Shaping a nanobody against a Brevibacterium flavin oxidoreductase

The surface this nanobody covered, on a flavin oxidoreductase from Brevibacterium, was a patchwork of strands, short helical stretches and loops. Small and aromatic side chains offered places to pack, while arginines, a lysine, aspartates and serines offered charges and hydrogen bonds.

The target sequence was: MSADPEDFKHAFRHHPAGVAVITAQSPDGPIGLTVSSLASVTLQPPMLHFSVSTARYSASRLLGAETFVVNTLGAEHAEIARAFARSDGPRFTPEQGFATLEGGDPYLPGAHAVLHCRFASQTPAGDSTVCVGEITDIITAEPGRALVYVDREFYALDAADRI

The starting nanobody was: QVQLQESGGGLVQAGGSLRLSCAASGRTLSTFDVAWFRQTPGKEREFVAAISASGGDTLYADSVKGRLTISRGNAKNTVSLQMNVLKPDDTAVYYCAAPEGLIDSYYAYWGQGTQVTVSS

Every structure and binding effect here came from computation, and none was measured. Residues are numbered sequentially along each chain, without an antibody numbering scheme.

At the start, the binder's D33, in CDR1, formed a salt bridge with target R56, and CDR2 lay against target Y57 and D88. In CDR3, E100 paired with target R13 and R152, while I103 nestled among target T34, S36, A85, Y149 and F154. All mutations were in the binder, and each mutant was built on the best design so far.

The first mutant was D33N/S52R, and the predicted verdict was strongly destabilizing for binding. D33 had paired with target R56 and hydrogen-bonded to target S87, while S52, in CDR2, had only grazed target S87 and D88. The mutant could not be placed reliably. Losing the negative charge or crowding that loop with arginine could each have been responsible, and neither mutation was kept.

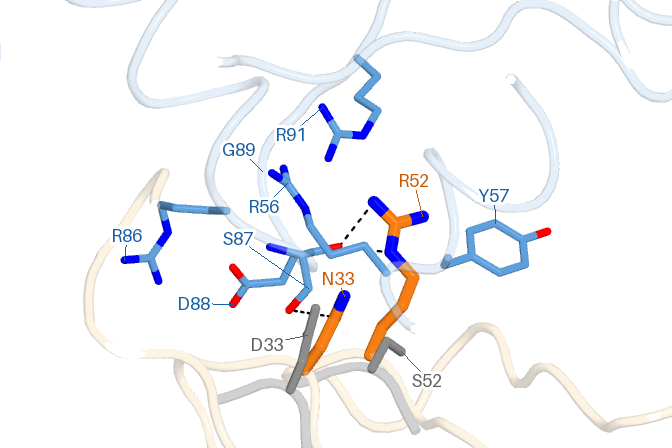
D33N and S52R near target R56, S87 and D88, with old side chains gray, new ones orange and target residues blue. Dashes in these pictures mark polar contacts in a single prediction; the text counts only contacts that most of the models share.

Binding with T58G/I103F was predicted to worsen. T58, in CDR2, had merely brushed target Y57, whereas I103 had been well surrounded. Phenylalanine may have been too bulky there, or glycine may have loosened CDR2, but no trustworthy model of the complex emerged to help decide.

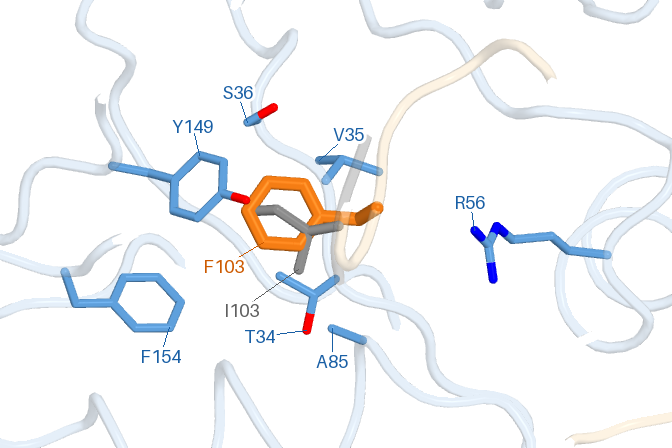
I103F among target T34, S36, A85, Y149 and F154.

For G101R/L102M, the computed binding outlook was negative. In CDR3, G101 had lightly touched target Y149, and L102 had rested against target A85 and R86. The new contacts were uncertain, though one possibility is that a large cation fitted poorly near target R152.

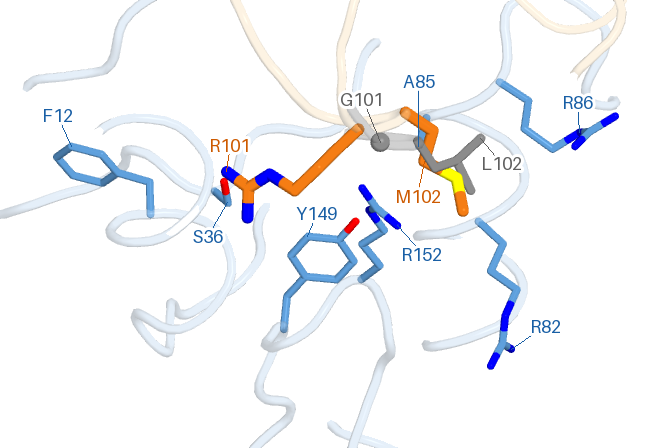
G101R and L102M near target A85, R86, Y149 and R152.

Next came L59R, predicted to be neutral for binding. This CDR2 leucine had leaned on target A55 and S60. Arginine instead hydrogen-bonded to target S60 and the backbone of T54 and A55, and lay against target Y57. Polar groups must shed water to form such bonds, which may explain the even trade. Leucine stayed.

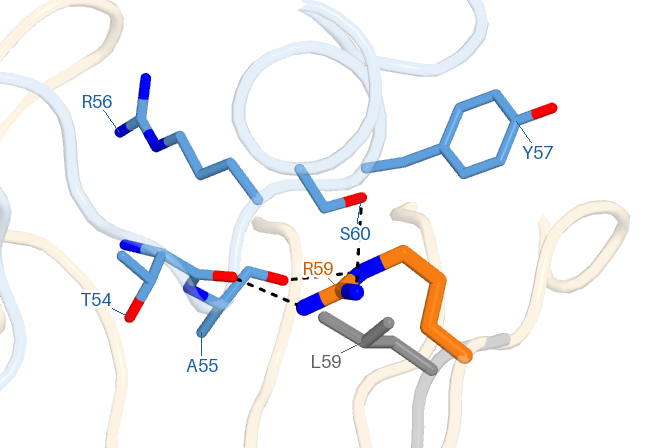
L59R beside target T54, A55, Y57 and S60.

Modelled binding with S52L/E100P worsened sharply, and no dependable arrangement was found. Proline removed the charge that had paired with target R13 and R152 and would have constrained CDR3, while leucine added bulk beside target S87 and D88. Both mutants that enlarged S52 fared badly, but neither tested that change alone.

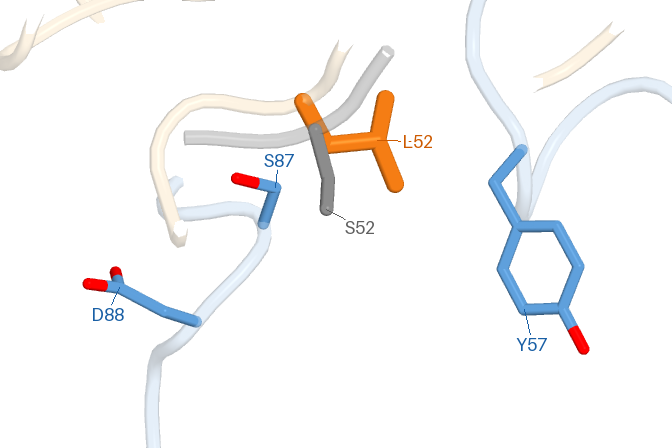
S52L beside target Y57, S87 and D88.

The predicted outlook for S105R was neutral. This CDR3 serine had made only glancing contacts. Arginine reached target S37, hydrogen-bonded to target S51 and made a backbone hydrogen bond with target S128, but the binder's D104 lost its packing against target Y149. The gains and loss may have cancelled, and the starting design remained in place.

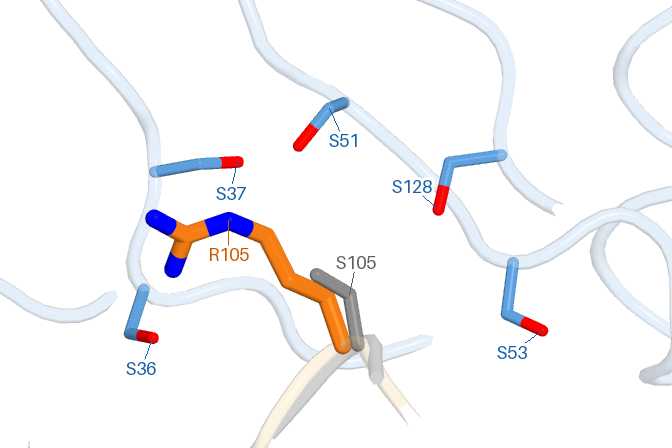
S105R near target S37, S51, S53 and S128.

With I103V, the computed verdict was stabilizing for binding. Valine, one carbon smaller, kept target T34, S36 and Y149 and gave up A85 and F154. The binder's L102 gained a backbone hydrogen bond with target Y149 as D104 lost its own bond there, and the binder's S54 loosened its hold on target D88. The smaller side chain perhaps let CDR3 settle more comfortably, although the contacts alone did not explain the gain. I103V was carried forward.

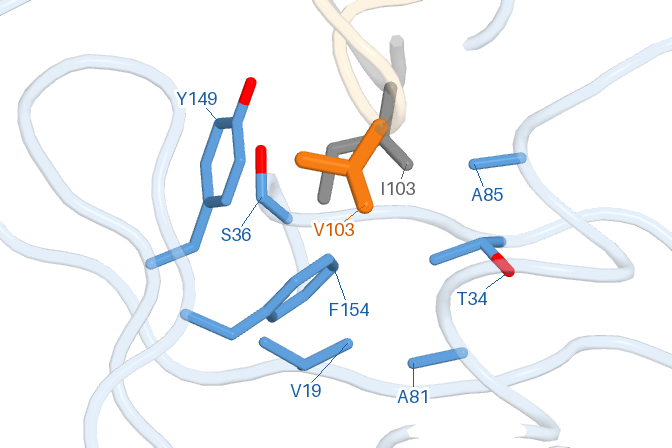
I103V among target T34, S36, A85, Y149 and F154.

Binding with D33F was expected to worsen greatly, and the complex could not be modelled with confidence. A phenyl ring could replace neither the salt bridge to target R56 nor the hydrogen bond to target S87, which suggested that this polar spot was ill suited to hydrophobic bulk.

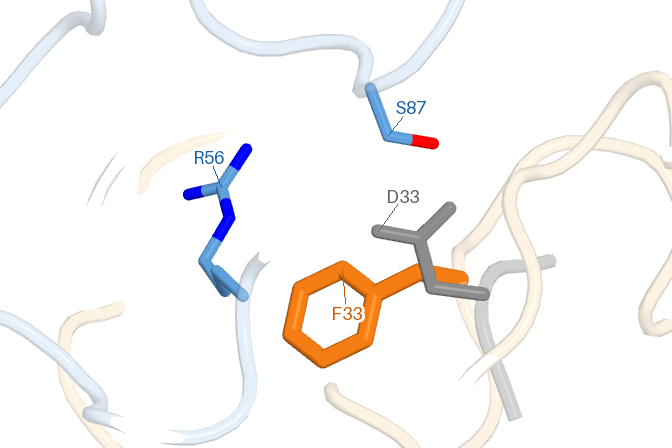
D33F beside target R56 and S87.

For D33E, the predicted outlook was negative. Glutamate kept the charge, yet simply lay against target R56 and hydrogen-bonded to the backbone of target Y57. The salt bridge and the bond to target S87 were gone. Reach apparently mattered as well as charge, and aspartate stayed.

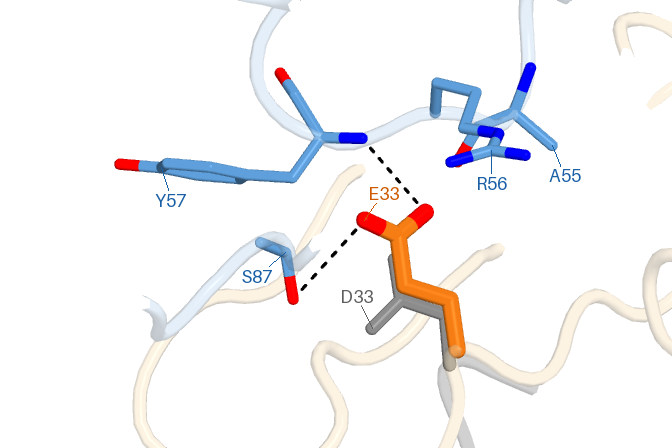
D33E near target R56, Y57 and S87.

The CDR3 mutant G101A/Y106I was computed to be neutral for binding. Alanine skimmed target Y149 as glycine had, and isoleucine took over the packing against target F8, so that contact seemed not to require an aromatic ring. Nearby contacts shifted in both directions, and neither mutation was retained.

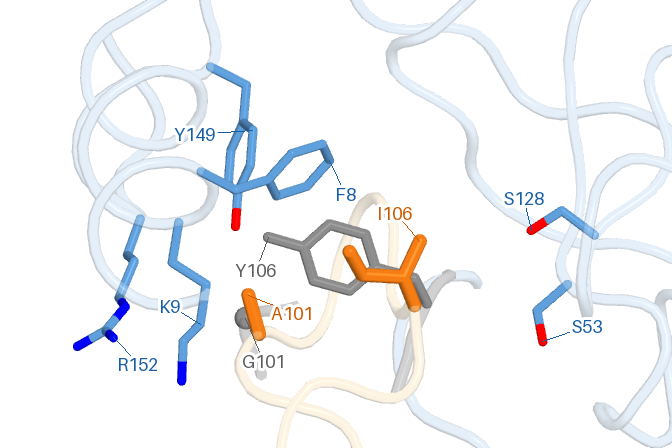
G101A and Y106I near target F8, K9 and Y149.

Predicted binding with S105G worsened. In the best design so far, S105 made a backbone hydrogen bond with target S53, whereas glycine hardly met that residue. The bond between binder L102 and target Y149 also disappeared, though D104 regained contact there. Glycine's flexibility may have made the loop costlier to order.

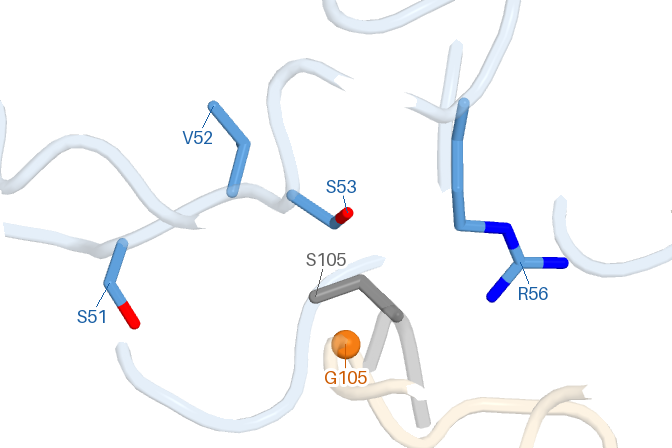
S105G beside target S51, V52, S53 and R56.

The modelled outlook for A53S, in CDR2, was neutral. The added hydroxyl turned a faint contact with target S87 into a hydrogen bond. Meanwhile, the binder's L102 gained packing against target T34 and S36, but it and V103 lost contacts with target Y149. Again a new hydrogen bond brought no clear benefit, and alanine stayed.

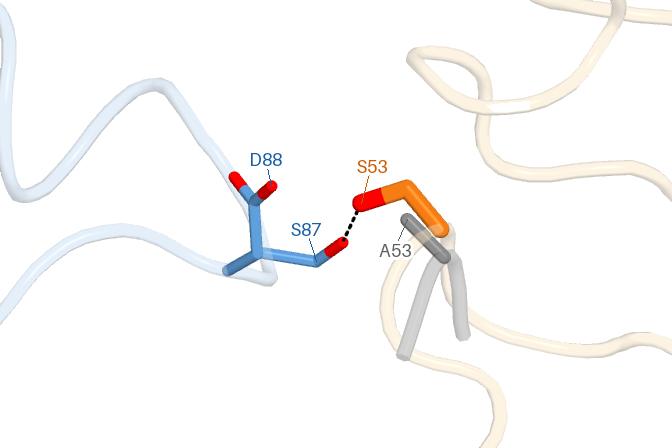
A53S beside target S87 and D88.

The mutation L102V was predicted to destabilize binding. Valine rested against target A85 but lacked leucine's backbone hydrogen bond with target Y149. A shorter side chain that branches next to the backbone may have changed how this part of CDR3 sat.

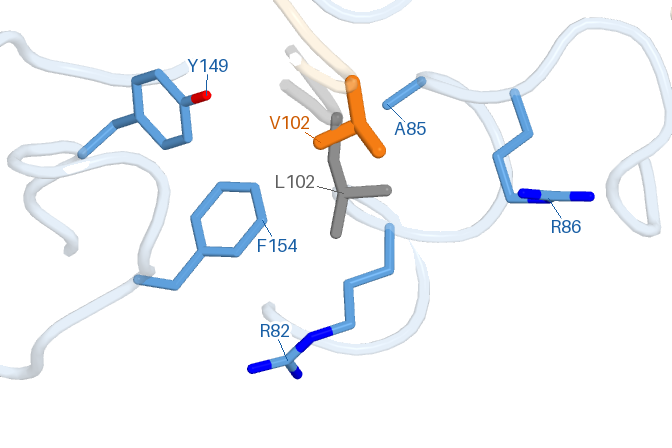
L102V near target A85, R86 and Y149.

Computed binding with P99D/V103E improved. In CDR3, P99 had only leaned on target R56, and aspartate added a salt bridge to it. E103 left valine's contacts behind to pack against target L33 and R56, hydrogen-bond with target S58 and the backbone of S53, and pair with target R91. The binder's L102 gained a backbone hydrogen bond with target R56, while E100 lost its salt bridges to target R13 and R152. Acids plausibly suited this arginine-rich region, but the loop's contacts had been reorganized and neither mutation could be credited alone. Both were carried forward.

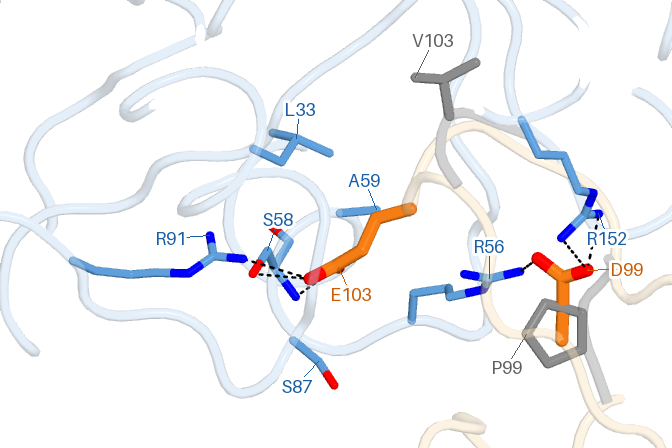
P99D and V103E near target L33, R56, S58 and R91, with the old binder laid onto the new pose.

For S54K/L102V, the expected binding outlook was negative. Lysine lay against target D88, as serine had, without forming a salt bridge. L102 had by now spread across target T34, V35, S36, A85 and Y149, whereas valine scarcely reached target R56 and A85. That lost packing was a likely cause, given the earlier result for L102V alone, though lysine may have contributed.

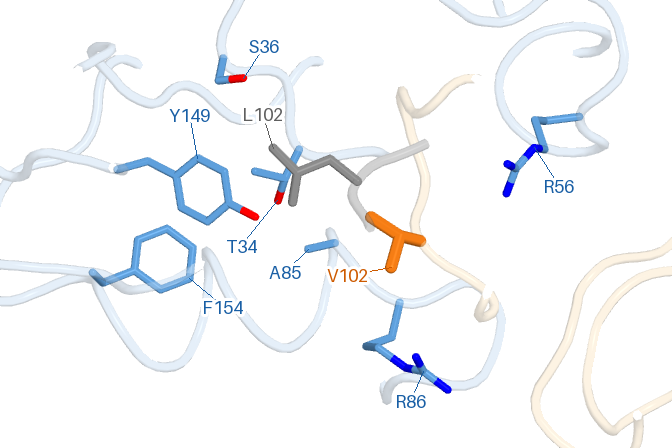
L102V among target T34, S36, R56, A85 and Y149.

With D57N, in CDR2, the predicted verdict was stabilizing for binding. Asparagine kept the contact with target Y57 and added hydrogen bonds to the side chain and backbone of target S87. The binder's S52 gained a bond to target D88, while D33 traded its bond to target S87 for a salt bridge with R86, also coming near the like charge of target D88. An amide can donate hydrogen bonds where a carboxylate cannot, and removing a charge near that acidic residue may have helped too. D57N was kept.

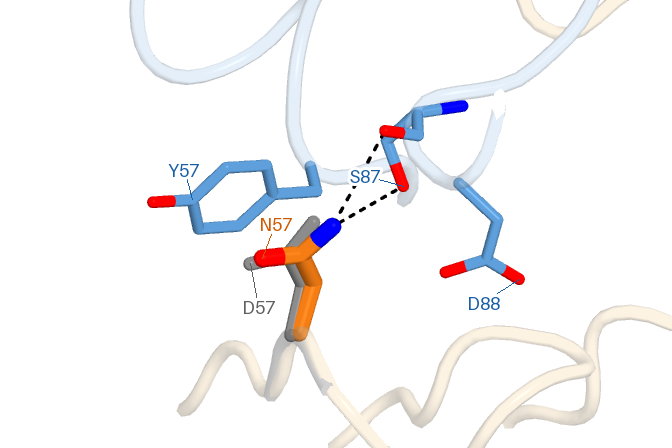
D57N beside target Y57, S87 and D88.

Binding with N57S was predicted to worsen. Serine still touched target Y57 but made no bonds to target S87, and the binder's S52 and A53 lost theirs to target D88. Contacts regained by D33 and E103 evidently did not compensate. Since serine is also uncharged, asparagine's advantage probably involved the reach and bonding of its amide.

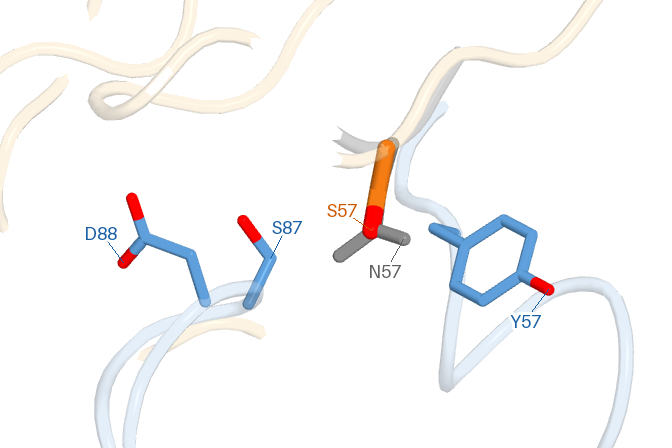
N57S beside target Y57, S87 and D88.

The best design overall carried D57N/P99D/I103E relative to the start, and its predicted binding was far better.

Its sequence was: QVQLQESGGGLVQAGGSLRLSCAASGRTLSTFDVAWFRQTPGKEREFVAAISASGGNTLYADSVKGRLTISRGNAKNTVSLQMNVLKPDDTAVYYCAADEGLEDSYYAYWGQGTQVTVSS

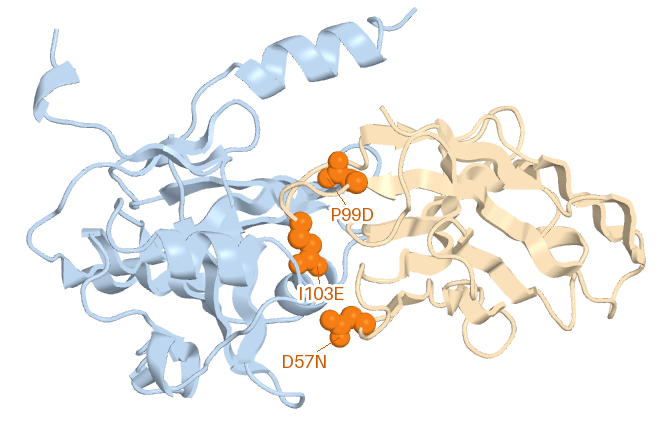
The whole final complex, with the target pale blue, the binder pale orange and the side chains of D57N/P99D/I103E as orange spheres.

So what did this target want? The predictions favored acidic binder side chains around target R56. Aspartate at 33 did better than glutamate or phenylalanine, and D99 and E103 were favored as a pair. In the final model, D33 and D99 both formed salt bridges with target R56, while E103 hydrogen-bonded to target S58 and nearby backbone. The predictions also favored asparagine at binder position 57, bonding to target S87, and leucine at 102, long enough to span target T34, A85 and Y149.

Binder positions 53, 59, 101 and 106 tolerated certain substitutions without gain, and 105 accepted arginine. The models argued against valine at 102, glycine at 105, serine at 57 and, less certainly, bulk at 52. Throughout, they favored side chains whose length and chemistry matched a particular partner, and an extra hydrogen bond alone was often not enough.